Tuning a nanobody against the clostridial UPF0102 protein CLOHIR_01188

An exposed methionine sits on a helix of the target, the UPF0102 protein CLOHIR_01188 from Clostridia, offering a greasy side chain among glutamates and lysines. The starting nanobody covers this helix mainly with CDR2, while CDR3 reaches a histidine in the loop that follows it. All the structures and binding effects described here come from computation, and none has been measured.

Target sequence: MNNVEKGKIGEDIALEFLKKKGATIKERNFRGRFGEIDIIAFFNTTEIVFIEVKSRSSCRYGFPAEAVGKSKQNKIRKTAEEYIMKNNLHRVSIRFDVVEIYMNDKKIRHIVNAF

Starting nanobody: EVQLQASGGGLVQAGGSLRLSCAASRSIISDYITGWYRQAPGKQRELVASIGSSGVTYYPDSVKGRFAISRDNAENTVYLQMNSLKPEDTAVYYCNTYRLGGRDFWGQGTQVTVSS

Backbone model:
């Protein structure tokens, strides 16, 4: 399985996990000028969640600070701005989450308000 | 607290141009999304231009190609250049700035009147 196929499987797993938690999926793989966002979802009508999906082989411990580096966080924030502006979603509450998929361990870690 | 001061409105003939200015009291324009909105009598306030913290801009189709938003971070000011003005652009124009998920701040309006 190549990295593209592994990434798609990880995103599909994350998407189903989020739906089971009550999310409405609004967009996948939104691309802006500075980066992309893997999943954009609403958990209710008042909060947009921008989600980065990380697919990993094992759950040998990463620390919360290792989930998304500062440079990637900035790219995600800028891309989220573009989504909000493009869709005129002024004044909607927002947050940034990370969903880690550990493929060999068949484990999902959801980090709410990761950054 | 962010205080915004909008200026540059006035009377102009159809086909003419105006430049609106939105001056911020603090050096935050580079960290905020800033937009221009307009409201004609009896209508809802509508977005006509916005600029993000990264400099990306968005316009609705009604003004695209005629209006240009820009930012001068040194002066803490956002501009709206309005070209090829039409009578339907007549409105009070407001500037607004906000962070994602934060409260927003509004300037006082500036009247733009486009005569035929």
């Amino acid at each position: 399985m190549n990295n593209v196929e592994k990434g798609k499987i990880g995103e599909d797993i994350a998407l189903e996990f989020l739906k089971k938690k009550g999310a409405t999926i609004k967009e996948r793989n939104f691309r802006g000028r500075f980066g992309e966002i893997d999943i954009i979802a609403f958990f209710n009508t008042t909060e947009i969640v921008f989600i980065e999906v990380k697919s990993r082989s094992s759950c040998r411990y990463g620390f919360p600070a290792e989930a998304v580096g500062k440079s990637k966080q900035n790219k995600i924030r800028k891309t989220a701005e573009e989504y909000i502006m493009k869709n005129n979603l002024h004044r909607v509450s927002i947050r940034f989450d990370v969903v880690e998929i550990y493929m060999n361990d068949k484990k999902i870690r959801h980090i709410v308000n990761a950054f | 607290e962010v205080q915004l001061q909008a200026s540059g409105g006035g009377l102009v003939q159809a086909g003419g141009s105006l430049r609106l200015s939105c001056a911020a009291s603090r050096s935050i324009i580079s960290d905020y999304i800033t937009g221009w909105y307009r409201q004609a009598p009896g209508k809802q306030r509508e977005l006509v231009a916005s600029i993000g913290s990264s400099g990306v801009t968005y316009y609705p189709d009604s003004v695209k190609g005629r209006f240009a938003i820009s930012r001068d971070n040194a002066e803490n000011t956002v501009y709206l250049q309005m070209n090829s003005l039409k009578p339907e652009d007549t409105a009070v124009y407001y500037c607004n700035t906000y962070r994602l998920g934060g409260r927003d701040f509004w300037g006082q309006g500036t009247q733009v009147t486009v005569s035929s």

Numbering runs sequentially along each chain and follows no antibody scheme. Mutations are always in the nanobody, and each mutant is built on and compared with the working design, meaning the best one so far.

G52→T + S53→W + R103→D + D104→E gives a large predicted gain. In CDR2, G52 hardly reaches the target's E81 and M85, whereas threonine rests against both and hydrogen bonds to E81, plausibly filling a gap. W53 lies against target E81 in place of the serine's hydrogen bonds, and the neighbouring S54 picks up a bond to that glutamate. In CDR3, position 103 has no lasting contact either way, and E104 keeps the hydrogen bond to target H90 but drops the salt bridge to R91. The credit cannot be divided among the four mutations, and all of them enter the working design.

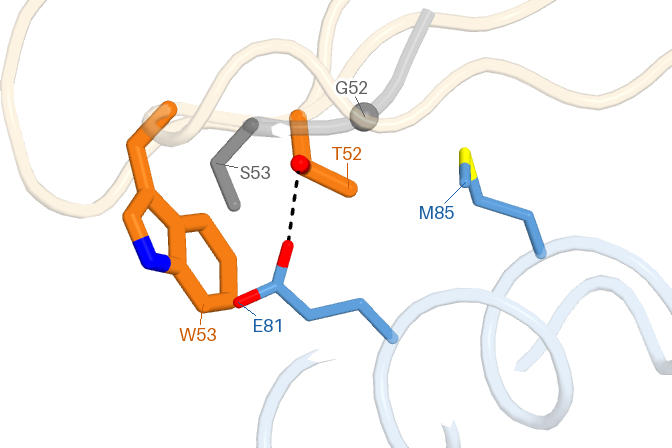
G52→T and S53→W beside target E81 and M85, with old side chains in gray, new ones in orange and target residues in blue. The close-ups each come from a single predicted structure, whose polar contacts are dashed; some don't hold up in repeat predictions, and the text doesn't count them.

T52→I + L100→A is predicted to weaken binding greatly. No reliable complex emerges, so only the old contacts can guide us. Isoleucine lacks the hydroxyl that T52 offers target E81, and alanine is probably too short to reach the target's I84 and I94 as the CDR3 leucine does.

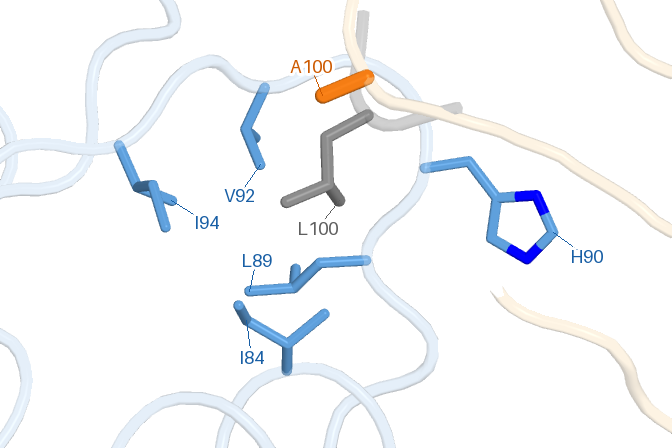
L100→A, overlaid on the working design's pose, near target I84 and I94.

T57→K + Y58→F comes out as a predicted loss. The contacts of these CDR2 residues do not explain it: position 57 still bonds to target R33 through its backbone, and the ring at 58 still lies on target M85 and K86. A lysine near an arginine may be unfavorable, or the tyrosine hydroxyl may matter in some less obvious way.

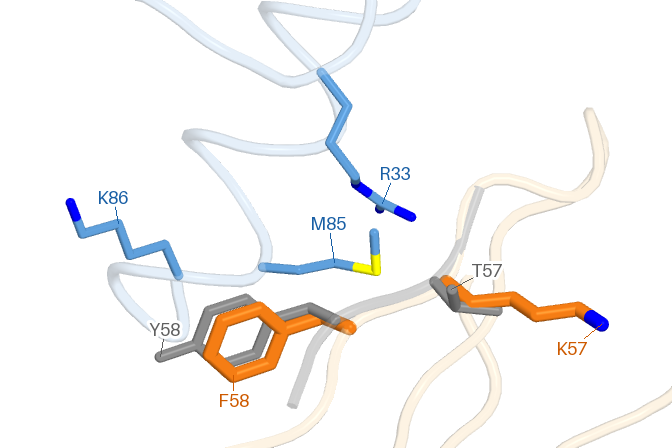
T57→K and Y58→F with target R33, M85 and K86.

V56→M + T57→E + Y98→N + E104→S is predicted to impair binding severely, and the mutant cannot be placed with confidence. In the working design, V56 nestles among target F34, K78, E81 and M85, where a longer methionine may not fit. In CDR3, Y98 covers target L89 and H90 and bonds to the L89 backbone. Shrinking both it and E104 probably loosens the hold on that loop.

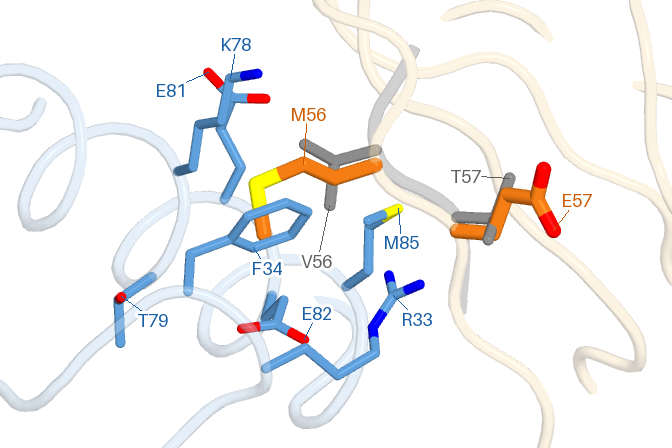
V56→M and T57→E, superimposed on the working design's pose, among target R33, F34, K78, E81 and M85.

With Y98→F + E104→G, the predicted loss is large. Phenylalanine stays against target H90, but it has no hydroxyl for the backbone of L89 and no longer rests on that residue. Glycine gives up the hydrogen bond to target H90. The nanobody's I33 and S50 also come away from target M85, which suggests that the grip on the loop helps seat the rest of the interface.

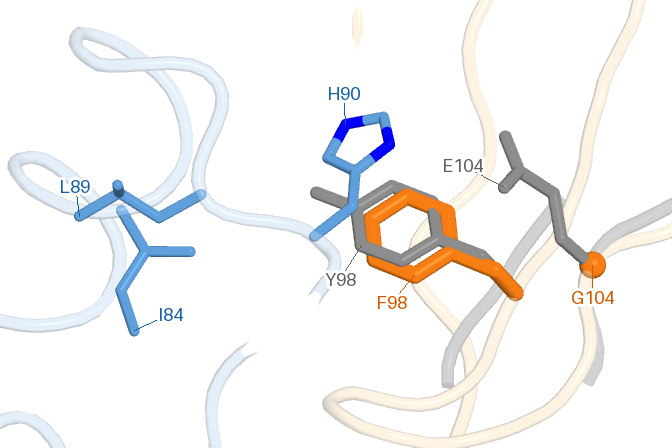
Y98→F and E104→G near target I84, L89 and H90.

The mutant I33→L + S50→N + I51→V + Y58→H is predicted to bind far more weakly. Its binding geometry is uncertain, but the original residues all border target M85: I33 of CDR1 and S50 and Y58 of CDR2 press against it, and I51 grazes it. Reshaping this lining and making parts of it more polar may spoil the fit around the methionine.

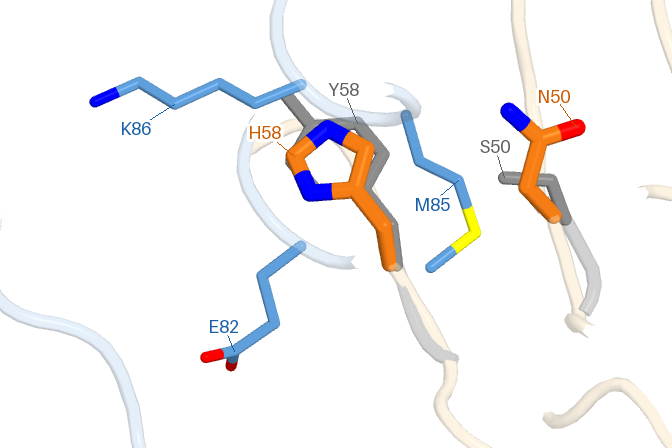
Y58→H and S50→N, placed on the working design's pose, beside target E82, M85 and K86.

T52→G + Y98→W is predicted to be very harmful. Going back to glycine removes the threonine's hydrogen bond to target E81 and its snug contact with E81 and M85. Tryptophan spreads over target I84, L89 and H90 but makes no bond to the L89 backbone, and the nanobody's G101 loses its backbone pairing with target H90. The broader ring apparently cannot make up for what is lost.

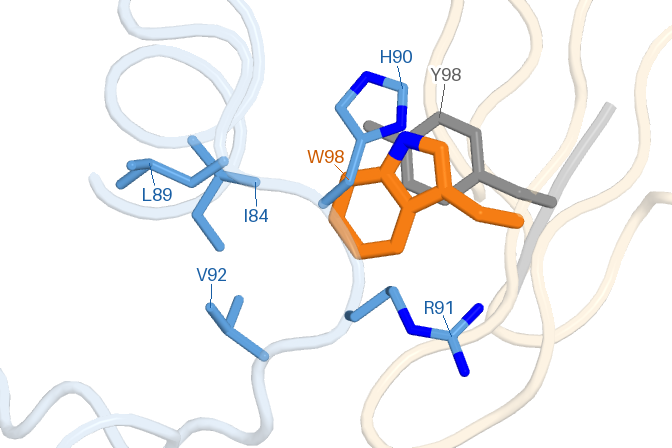
Y98→W with target I84, L89 and H90.

I28→N + T52→G + W53→T + E104→G brings a large predicted loss. Position 28 in CDR1 makes no stable contact before or after. T53 hydrogen bonds to target E81, but the nanobody's S54 stops doing so, G52 only skims the helix, and G104 has no bond to target H90. The two glycines are the likeliest cause, though neither is tested alone.

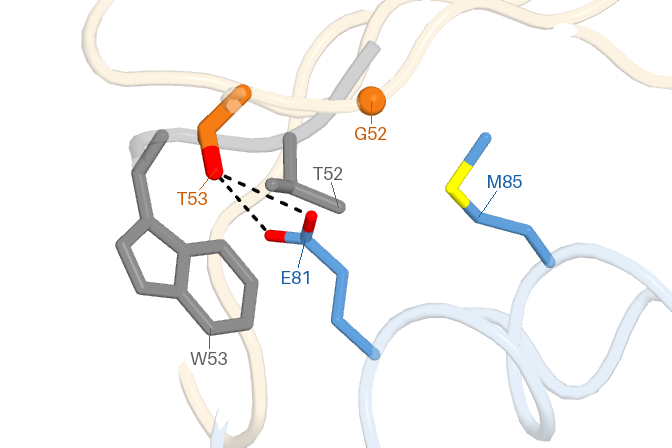
T52→G and W53→T next to target E81 and M85.

I33→R + T52→V + S54→N + N96→W is predicted to weaken binding sharply, with no trustworthy pose to inspect. Arginine puts a charge where I33 meets target M85. Valine keeps the shape of T52 without its hydroxyl, and asparagine alters S54, another partner of target E81. Tryptophan adds considerable bulk in CDR3, where N96 just brushes target H90. Any of these could contribute.

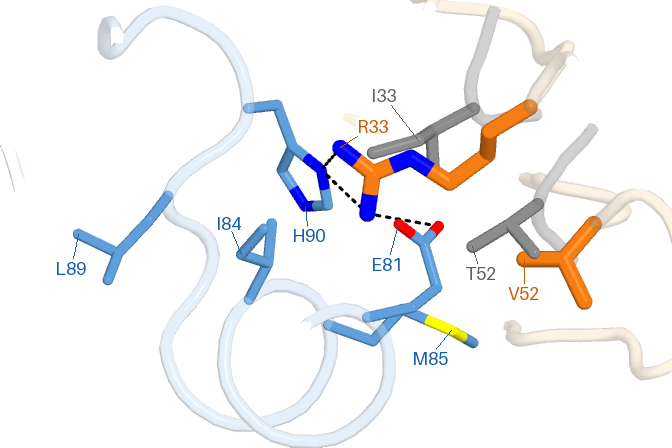
I33→R and T52→V with target E81, I84 and M85.

For S50→N + I51→L + T57→Y + Y98→F, the result is a large predicted loss. Positions 50 and 51 meet target M85 much as before, and Y57 even adds side-chain contact with target R33. The visible cost is at F98, which keeps target H90 but lets go of L89 and its backbone. Both mutants carrying Y98→F show this, which points to the tyrosine hydroxyl without proving its role.

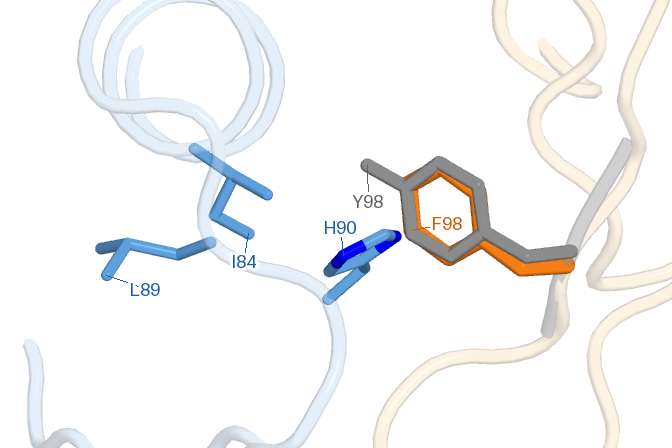
Y98→F beside target I84, L89 and H90.

S54→R + T57→S + L100→V + E104→R is predicted to impair binding badly. The modelling settles on no clear arrangement. Long, positive arginines replace hydrogen-bond partners of target E81 and H90, and the one at 104 may be repelled by target R91. Valine is hydrophobic, but it may fall short of the target's I84 and I94.

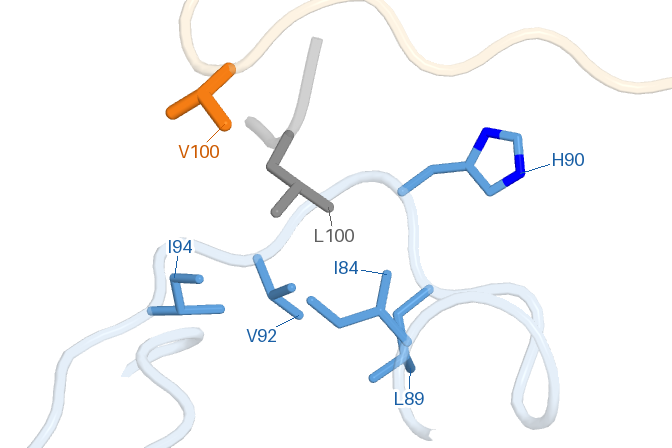
L100→V, overlaid on the working design's pose, near target I84, V92 and I94.

A large predicted loss also follows T52→I + Y98→R + R99→Y + L100→R, which yields no dependable complex. R99 has only a glancing contact with target H90, so the other mutations are easier to suspect. Position 52 loses its hydroxyl for target E81, and the arginines bring charge to where Y98 and L100 cover the target's hydrophobic L89, I84 and I94.

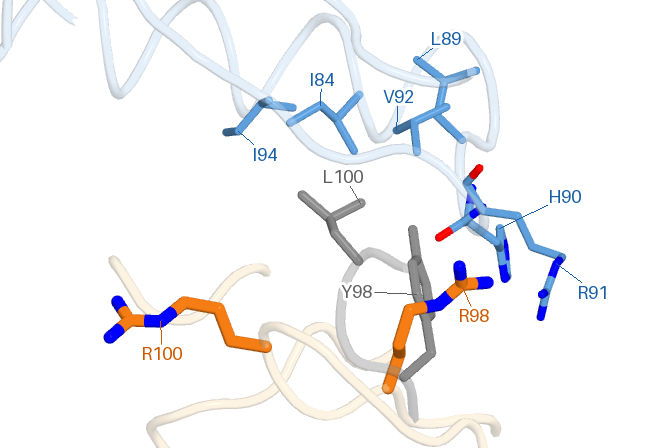
L100→R and Y98→R, set onto the working design's pose, among target I84, L89, H90, R91 and I94.

The mutant S50→L + W53→F + S54→E + Y98→K is predicted to bind much more weakly, and its placement is unresolved. Glutamate at 54 would face target E81 with a like charge where serine offers a hydrogen bond. Lysine cannot reproduce the flat ring of Y98 on target L89 and H90, and leucine at 50 may crowd target M85.

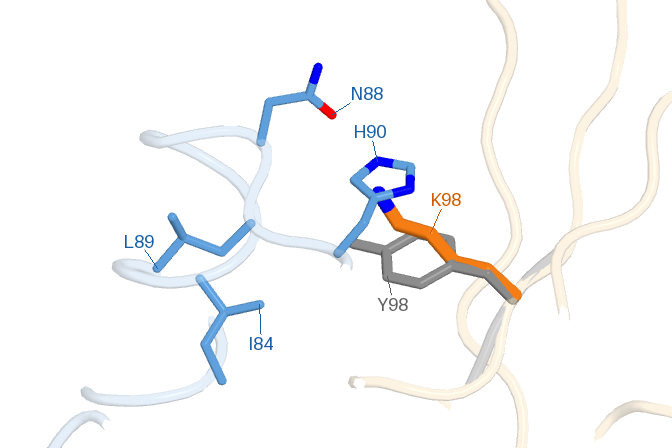
Y98→K, superimposed on the working design's pose, with target N88, L89 and H90.

S54→G + T57→D + Y58→F + L100→H is predicted to be strongly harmful. Without a convincing pose, the reasons are tentative. Glycine removes the S54 side chain beside target E81, and histidine puts a polar ring where leucine meets target I84 and I94. Y58→F appears in a losing mutant again, but still in company.

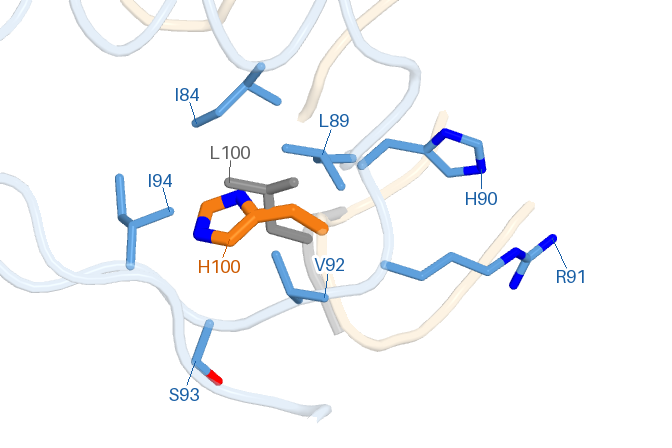
L100→H near target I84, V92 and I94.

S50→D + E104→K is predicted to weaken binding by a wide margin, leaving no well-defined complex. Aspartate would bury a charge against target M85, which is usually costly. Lysine reverses the charge of the side chain that bonds to target H90, close to the target's positive R91.

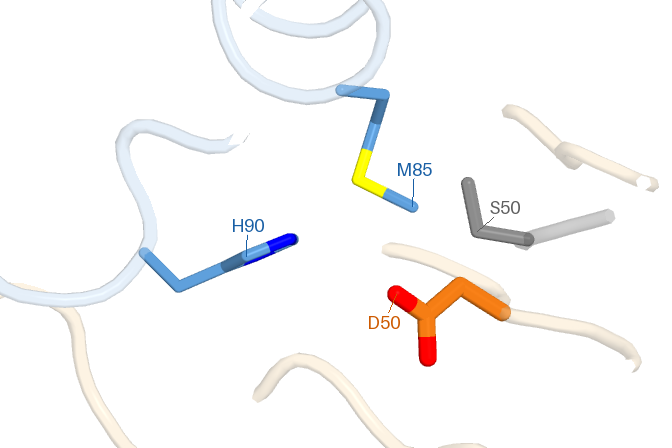
S50→D with target M85 and H90.

D31→S + G101→Q is predicted to improve binding. Position 31 in CDR1 has no persistent contact in either form. In CDR3, G101 pairs its backbone with those of target H90 and V92, whereas glutamine lies against target V92 and S93, and the backbone pairing passes to the nanobody's L100, now bonded to target R91 and V92. In exchange, framework Y37 loses its hydrogen bond to target H90, and Y98 stops resting on target L89 while keeping the bond to its backbone. The resettled CDR3 is the likelier source of the gain, although removing the charge at 31 could contribute. Both mutations join the working design.

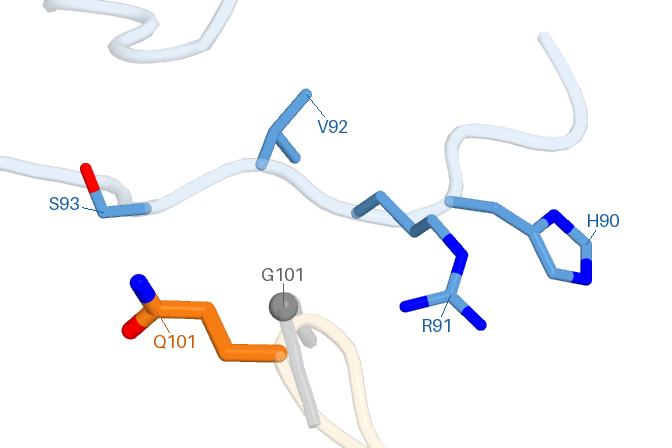
G101→Q alongside target H90, R91, V92 and S93.

The best design overall carries D31→S + G52→T + S53→W + G101→Q + R103→D + D104→E. Its interface is modelled with confidence, and it is predicted to bind far more tightly than the starting nanobody.

Final nanobody: EVQLQASGGGLVQAGGSLRLSCAASRSIISSYITGWYRQAPGKQRELVASITWSGVTYYPDSVKGRFAISRDNAENTVYLQMNSLKPEDTAVYYCNTYRLQGDEFWGQGTQVTVSS

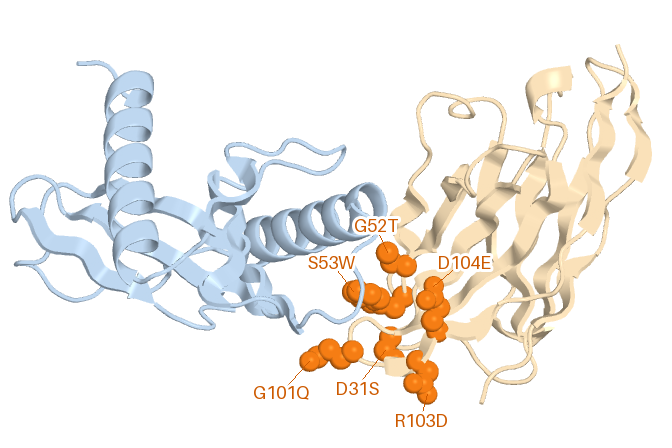
The whole final complex, with the target in pale blue, the nanobody in pale orange and the side chains that differ from the start as orange spheres.

On the target's helix, the predictions favor a binder that surrounds M85 with uncharged side chains and offers hydrogen bonds to E81. In the nanobody, that means a small serine at 50, valine at 56 and tyrosine at 58 around the methionine, tryptophan at 53 and serine at 54 at the glutamate, and threonine at 52 serving both.

Along the target's stretch from N88 to S93, they favor shape fit combined with hydrogen bonds, often to the backbone. The nanobody's Y98 supplies a ring for target H90 and a hydroxyl for the L89 backbone. Its L100 covers target I84 while pairing with the loop backbone, Q101 lies along target V92 and S93, and E104 and Y37 bond to target H90 and N88 respectively.

Since every mutant combines several mutations, the rules for single positions remain inferences. With that caveat, the predictions argue against removing the hydroxyl at 52 or 98, shortening L100 or making it polar, putting charge against target M85, and replacing the acid at 104 with a tiny or positive residue.